A tryptophan on a helix of the target, a hemerythrin family protein from Magnetococcales, marks this site, with a hydrophobic patch beside it and charged and polar side chains around the rim. The binder is a 92-residue minibinder. All structures and effects here come from a prediction model, and real binding could differ.

Target: MTDILQWDESLALGVAEIDDDHRKLIGLLNELAVNISEHSARDALEQVLANLINYTAWHFRHEERLMQTYRFPGYLAHKREHAALIQEVTAFQNKFMAGEQDMTMDVVNLLKEWVLHHVMQTDRTMAEFLELHM

Starting binder: SLSESEKRSSIERLREQAREARSSSPEADRLLEEAIDALERGDIRRAFDRAARARRLLPRSEISPADYRLLFLILLFSPDPREAFELIRRAQ

Computed backbone of the complex, before any changes:
Amino acid sequence: MTDILQWDESLALGVAEIDDDHRKLIGLLNELAVNISEHSARDALEQVLANLINYTAWHFRHEERLMQTYRFPGYLAHKREHAALIQEVTAFQNKFMAGEQDMTMDVVNLLKEWVLHHVMQTDRTMAEFLELHM
Amino acid sequence: SLSESEKRSSIERLREQAREARSSSPEADRLLEEAIDALERGDIRRAFDRAARARRLLPRSEISPADYRLLFLILLFSPDPREAFELIRRAQ
């Protein structure tokens, strides 16, 4: 009954530090889904969502540090996409915390698909560059 | 929370993603554009109707990040999140 996303090699971008971060992100997304399917209390859902958002922000800063260290030409564009994603998921969090947004499995699946697709799609060019210059 | 300025910025980025994500279906592409226009005007029900119809014309493998972002923004922009939730549930 759970929508557990499993890590496999097709998700790997080839930069160990980034792949490790992505594994952790998947784990947090799955934790949110498990909590929804188990009908966890609202306080638990709030904490898991906060953990996911905080880790996503940390992960983006980690990527930005690597991009700066190795002078990735797409740094500014990539950073703008990071800022946009964080702004949008934080707006969702605020609505949920204010009681203006329910957390259901369908909403979690949409968030999961959007966050994961956005991250994996935007990271590929960066990862190819980092492999060549690290 | 999204301000009016932030909403405009999100729409602009969504249009950029949609232009890059041409599909195998010109009708699905047109419906996606119509959905984005409706979302910009605050017409949540129309935005969702167009988005849902576009998704039905495409295999899951061709559903792009723009399609997922559109549904997420429909949720965020909706003044009645329960209605938006029910619409998204039907799309999934």
């Amino acid at each position: 009954m759970t929508d557990i996303l499993q890590w496999d090699e097709s998700l790997a971008l080839g930069v160990a530090e980034i792949d490790d971060d992505h594994r952790k992100l998947i784990g947090l997304l799955n934790e949110l889904a498990v909590n929804i399917s188990e009908h966890s209390a609202r306080d638990a859902l709030e904490q898991v969502l906060a953990n996911l958002i905080n880790y996503t922000a940390w992960h983006f800063r980690h990527e930005e540090r690597l991009m700066q260290t190795y002078r990735f030409p797409g740094y500014l564009a990539h950073k703008r996409e990071h800022a946009a994603l964080i702004q949008e998921v934080t707006a969702f969090q605020n609505k949920f915390m204010a009681g203006e947004q329910d957390m259901t499995m369908d909403v979690v699946n949409l968030l999961k698909e959007w966050v994961l697709h956005h991250v994996m799609q935007t990271d590929r060019t960066m990862a190819e560059f980092l492999e060549l210059h690290m | 929370s999204l301000s009016e300025s932030e909403k405009r910025s999100s729409i602009e980025r969504l249009r950029e993603q949609a232009r890059e994500a041409r599909s195998s279906s010109p009708e699905a592409d047109r419906l996606l554009e119509e959905a984005i226009d409706a979302l910009e005007r605050g017409d949540i029900r129309r935005a969702f109707d167009r988005a849902a119809r576009a998704r039905r014309l495409l295999p899951r493998s061709e559903i792009s990040p723009a399609d997922y972002r559109l549904l997420f923004l429909i949720l965020l922009f909706s003044p009645d999140p329960r209605e938006a939730f029910e619409l998204i549930r039907r799309a999934q």

Each round edits the running best, initially this starting binder, and is compared with it.

Round 1 changes arginine 69 to threonine and leucine 76 to glutamine, and the result is expected to be a much weaker binder. Both sit on the binder's fourth helix. Arg69 forms a salt bridge with target Glu88 and lies against Trp114, while Leu76 covers target Glu88, Ala91 and Phe92. The variant has no reliable placement, but a polar amide plausibly suits Leu76's greasy spot poorly.

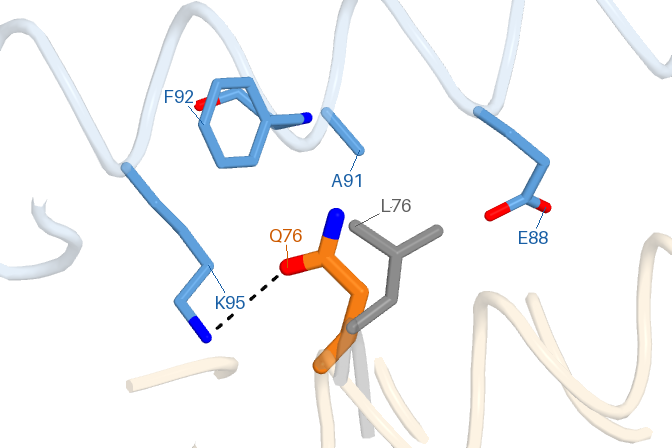
Leucine 76 to glutamine near target Ala91 and Phe92, with the old side chain gray, the new one orange and target residues blue. Each close-up shows one of several predicted models, with close polar atoms joined by dashes; the text goes by what most predictions agree on, which may be fewer bonds.

Round 2 combines arginine 13 to leucine, leucine 71 to tryptophan, leucine 73 to asparagine and leucine 76 to valine, giving a poorer predicted binder. The original residues touch target Ala84, Leu110, Glu88 and the Phe92 area, respectively. Reshaping so much packing may spoil the fit, though the uncertain model singles out no edit.

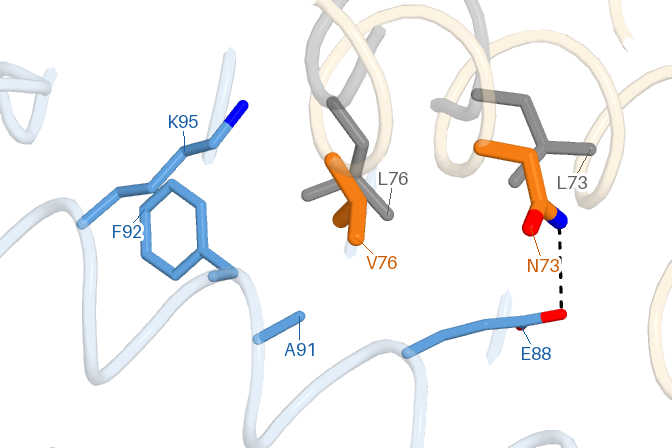
Leucine 76 to valine and leucine 73 to asparagine, with target Glu88, Ala91 and Phe92.

With arginine 69 to glutamate and glutamine 92 to arginine, round 3 is expected to be a weaker binder. Binder Gln92 only grazes target Asp106. Glu69 would bring a negative charge toward target Glu88, so repulsion is possible, but no trustworthy complex emerges to show it.

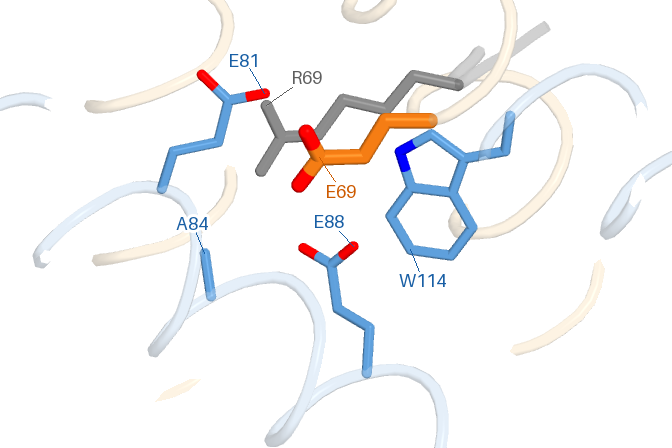
Arginine 69 to glutamate, near target Glu88 and Trp114.

Round 4, phenylalanine 72 to methionine plus proline 81 to threonine, leaves predicted binding about level. Met72 keeps the ring's contacts with target Leu110, Leu111 and Trp114 but loses Glu88 and Phe92. Thr81 trades target Glu100 for Lys95, keeping Gln101. A flexible hydrophobic chain seems tolerable at 72, but the starting design stays.

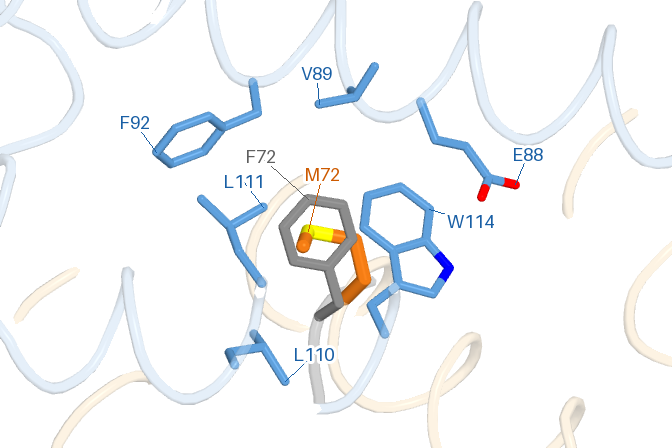
Phenylalanine 72 to methionine among target Phe92, Leu110, Leu111 and Trp114.

Leucine 2 to arginine and leucine 75 to methionine make round 5 a poorer predicted binder. Leu2 rests on target Gln87 and Ala91, and Leu75 on Phe92, Gln101 and Val107. Added charge or lost branching could disturb this packing, but the variant's position is too uncertain to tell.

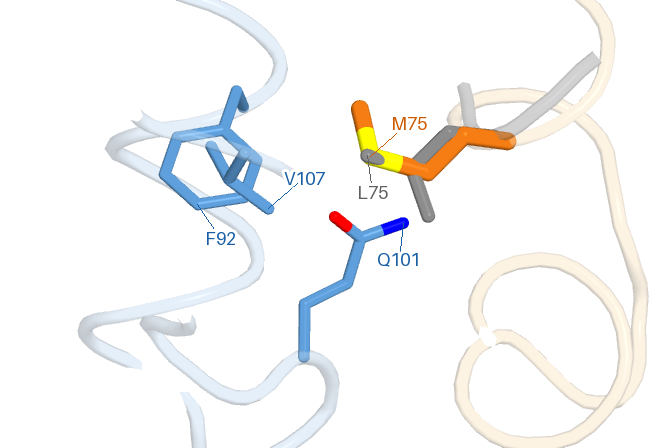
Leucine 75 to methionine beside target Phe92, Gln101 and Val107.

Round 6 tries glutamate 6 to tyrosine and arginine 69 to lysine, and a much weaker binder is expected. Glu6, on the first helix, lies against target Gln87. No dependable complex is found even though lysine keeps the positive charge, so that charge at 69 apparently cannot secure the fit alone.

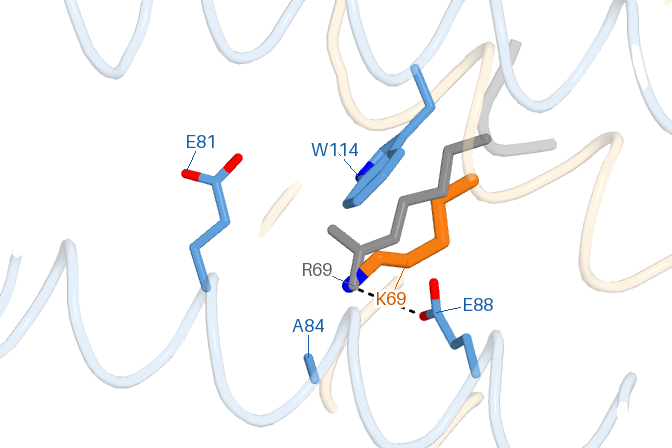
Arginine 69 to lysine, near target Glu88 and Trp114.

In round 7, arginine 69 to leucine and proline 81 to tryptophan yield a far poorer predicted binder, without a settled orientation. Leucine cannot hydrogen bond to target Glu88, and tryptophan may crowd target Glu100 and Gln101, where the compact proline sits.

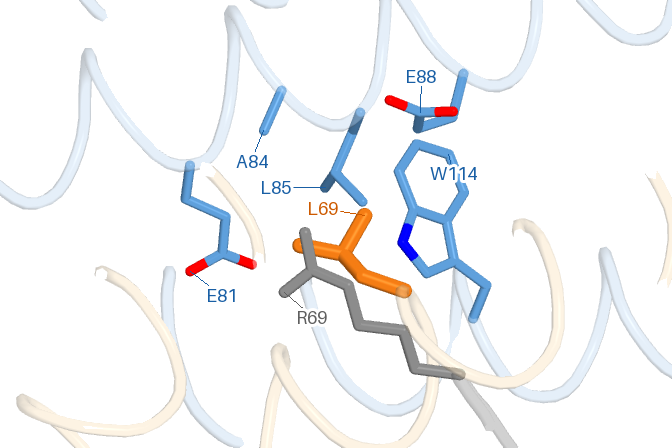
Arginine 69 to leucine, with target Glu88 and Trp114.

Round 8 pairs leucine 2 to histidine with leucine 73 to lysine and is expected to be a far weaker binder. Leu73 leans on target Glu88, so lysine might seem a natural partner, yet the model cannot place this variant reliably. Losing the packing of either leucine may be the cost.

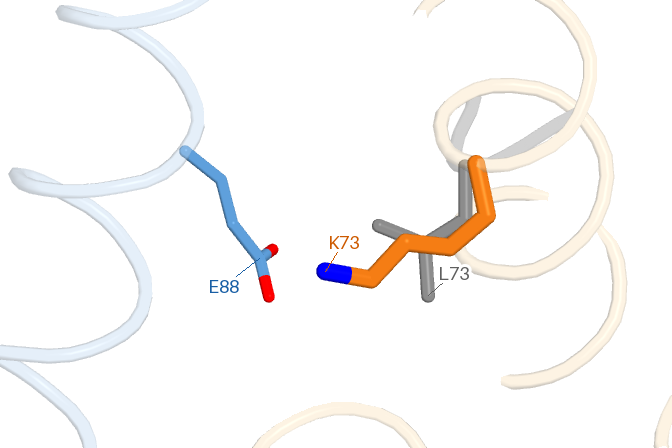
Leucine 73 to lysine by target Glu88, with the variant overlaid on the earlier design's pose.

Round 9 brings alanine 18 to valine, proline 65 to methionine, arginine 69 to glutamine and phenylalanine 85 to glutamine. It is a far better predicted binder and becomes the running best. Where Pro65 touched target Gln121, Met65 reaches Glu81, Trp114, His117 and His118. Gln69 gives up the salt bridge, which is evidently dispensable here, and rests on target Ala84 and Trp114. On the fifth helix, Gln85 keeps phenylalanine's packing on target Thr104 and Val107 and adds hydrogen bonds to Gln101, Thr104 and the Asp102 backbone. Val18 makes no steady contact. Methionine's reach and an amide matched to a polar loop are plausible contributors, though neither is tested alone.

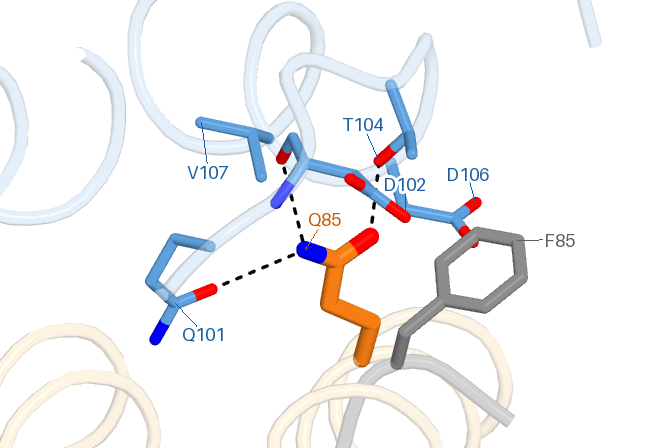
Phenylalanine 85 to glutamine beside target Gln101, Asp102, Thr104 and Val107.

Tyrosine 68 to lysine with glutamine 92 to glutamate makes round 10 a much poorer predicted binder, with no credible placement. Tyr68 spreads over target Glu113, Trp114 and His117, and lysine lacks that flat face. Binder Gln92 touches target Asn109, and an acid there might also be repelled by nearby Asp106.

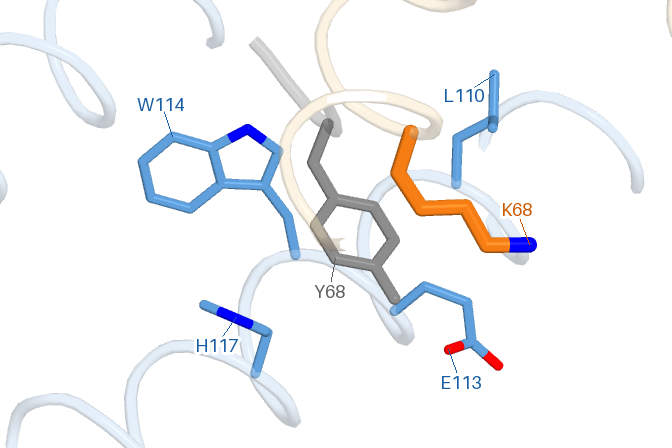
Tyrosine 68 to lysine, with target Glu113, Trp114 and His117.

Round 11, leucine 2 to arginine and glutamine 85 to tryptophan, is expected to be a much weaker binder. Leu2 now only brushes target Ala91. The new complex is unreliable, but a bulky indole probably cannot reproduce Gln85's hydrogen bonds to the target's loop.

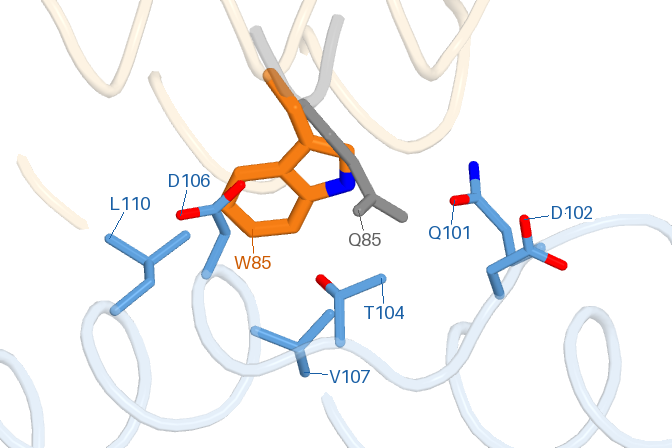
Glutamine 85 to tryptophan near target Gln101, Asp102 and Thr104.

Round 12 changes arginine 89 to histidine and glutamine 92 to asparagine, producing a poorer predicted binder. Both new residues hydrogen bond to target Asp106. However, binder Ser1 loses its bond to target Glu100, Glu20 its salt bridge to Arg80, and Met65 its contact with Glu81. These distant losses may outweigh the local gains.

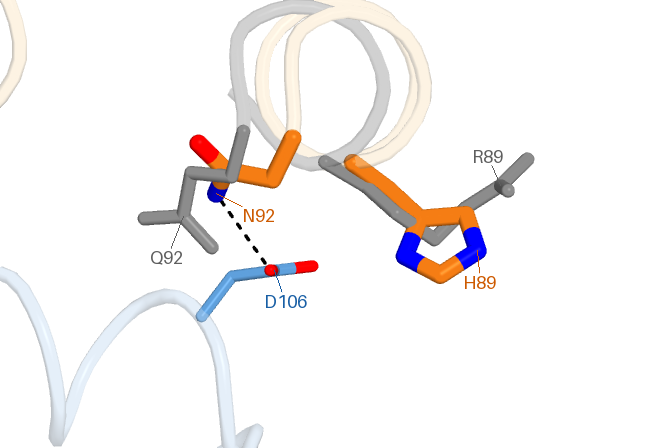
Glutamine 92 to asparagine and arginine 89 to histidine at target Asp106, with the old binder overlaid on the new pose.

With glutamine 17 to phenylalanine and isoleucine 63 to valine, round 13 is expected to be a stronger binder, and both edits carry forward. Gln17, on the first helix, scarcely reaches target Glu81, whereas Phe17 lies across Arg80, Glu81 and Ala84. Binder Glu16 also gains a salt bridge to Arg80, and Val63 keeps the backbone hydrogen bond to target His117. The ring, covering the nonpolar stems of charged side chains, is the likelier contributor, though the edits are not separated.

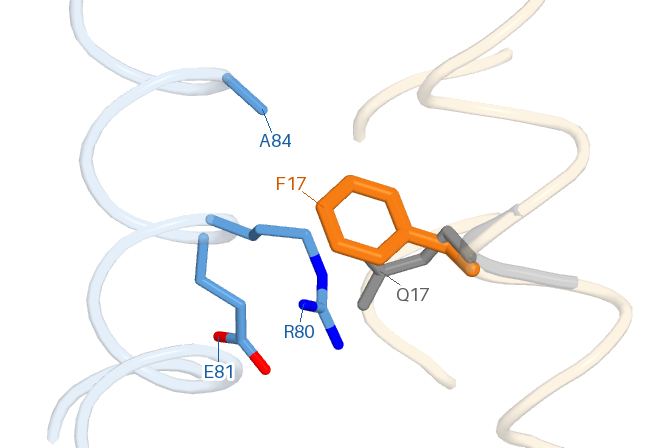
Glutamine 17 to phenylalanine against target Arg80, Glu81 and Ala84.

Round 14 takes serine 1 to threonine, arginine 13 to phenylalanine, methionine 65 to aspartate and glutamine 85 to asparagine. The outcome is a far poorer predicted binder. Thr1 changes little, but Phe13 loses arginine's hydrogen bond to target Gln87. Asp65 bonds to target His117 but leaves Trp114 and puts like charge near Glu81. The shorter Asn85 bonds only to target Thr104, and binder Phe17 slips off Arg80 and Ala84. Any of these could contribute.

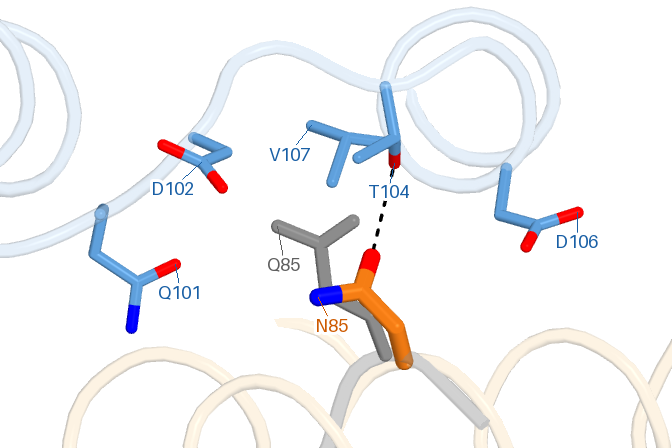
Glutamine 85 to asparagine, with target Gln101, Asp102 and Thr104.

A far weaker binder is expected from round 15, valine 63 to asparagine plus phenylalanine 72 to arginine. Val63 meets target His117 through its backbone, while Phe72 nestles among target Val89, Phe92, Leu110, Leu111 and Trp114. No convincing complex forms, plausibly because this patch accepts methionine more readily than a buried charge.

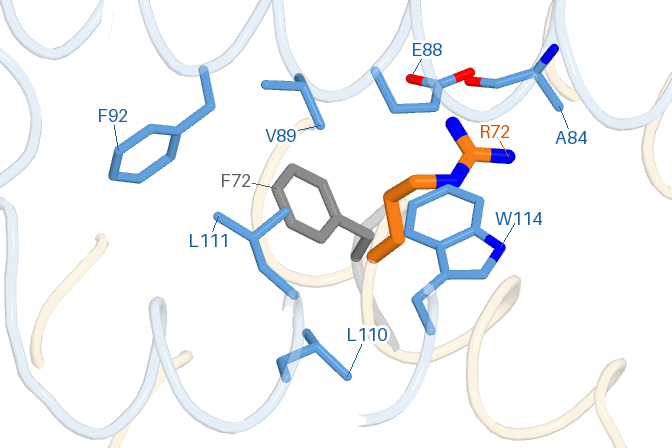
Phenylalanine 72 to arginine near target Phe92, Leu110 and Trp114, with the variant overlaid on the earlier design's pose.

Round 16 makes serine 10 to valine and glutamine 92 to histidine, and is a much poorer predicted binder. Val10 touches target Gln87 but cannot keep serine's hydrogen bond to Glu88. His92 moves to target Leu110 and Glu113, abandoning Asn109 and the bond to the Asp106 backbone. Packing apparently fails to replace these polar links.

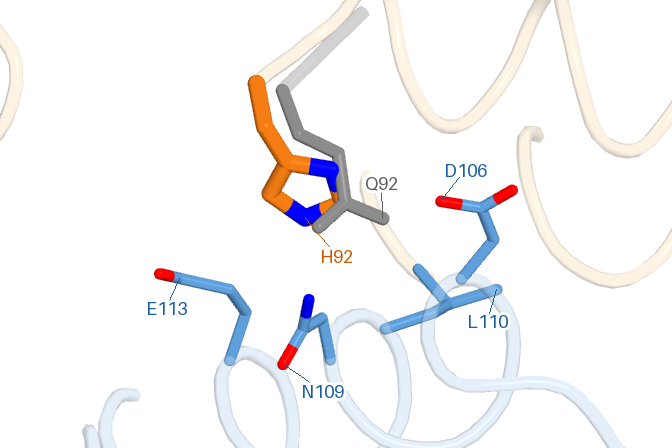
Glutamine 92 to histidine among target Asp106, Asn109, Leu110 and Glu113.

Leucine 76 to serine and glutamine 85 to alanine, in round 17, give what is expected to be a much weaker binder. Its placement is doubtful, but serine would likely leave target Ala91 and Phe92 less covered, and alanine has no side-chain group to hydrogen bond with the target's loop.

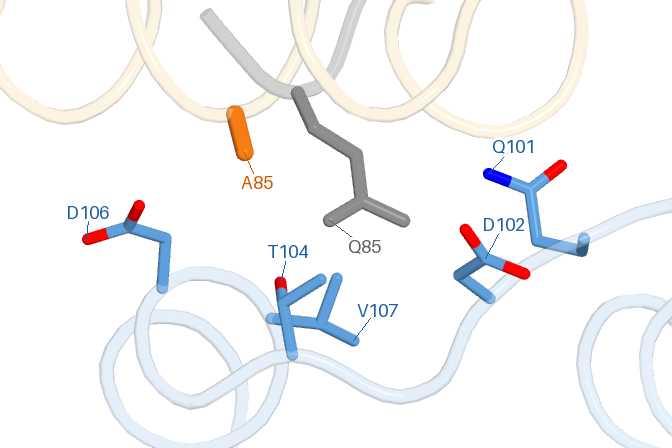
Glutamine 85 to alanine near target Gln101, Asp102 and Thr104.

Round 18 changes alanine 52 to arginine and proline 79 to serine, and this better predicted binder becomes the running best. Neither position, on the third helix and in a loop respectively, steadily touches the target before or after. Elsewhere, binder Ser9 gains a hydrogen bond to target Gln87, Arg13 reaches Ala83, and Phe72 loses Leu111. The contacts offer no clear explanation.

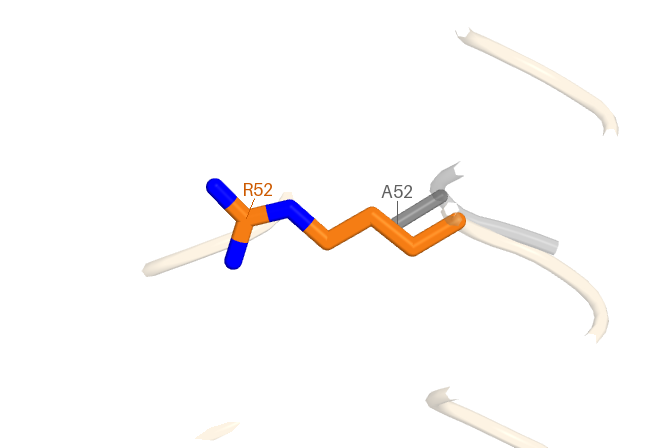
Alanine 52 to arginine, with no target residue close enough to draw.

The best design overall carries the edits of rounds 9, 13 and 18. It is a far better predicted binder than the start, with a confidently modelled interface.

Final binder: SLSESEKRSSIERLREFVREARSSSPEADRLLEEAIDALERGDIRRAFDRARRARRLLPRSEVSMADYQLLFLILLFSSDPREAQELIRRAQ

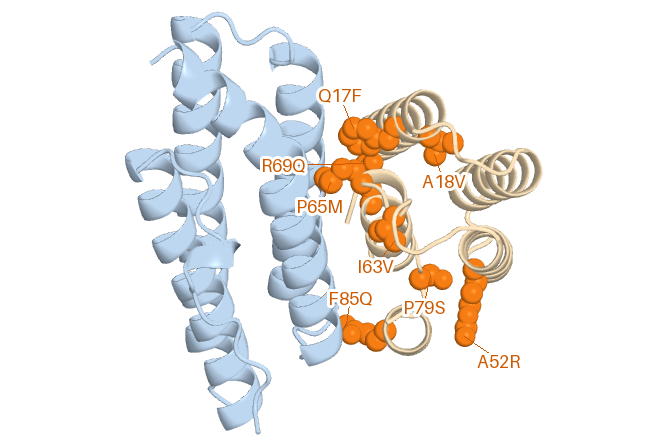
The final complex, target pale blue and binder pale orange, with side chains that differ from the start as orange spheres.

For this target, the predictions favor a hydrophobic center supplied by the binder's fourth helix. Phe72, flanked by leucines 71, 75 and 76, covers the target's Phe92, Leu110 and Trp114 patch, while aromatic Tyr68 and long, nonpolar Met65 extend over Trp114 and His117. Around the rim, they favor binder Gln85 reaching the target's Gln101 to Thr104 loop, Gln92 bonding to the Asp106 backbone, and Ser10 and Gln69 bonding to Glu88. Near target Arg80, they favor a ring at binder position 17 with glutamates at 16 and 20.

Since the edits always come in groups, the cautions are inferences: avoid charge at binder position 72, polar or shorter replacements for the packing leucines, acids near target Glu81 and Glu88, and anything shorter or much bulkier than glutamine at binder position 85.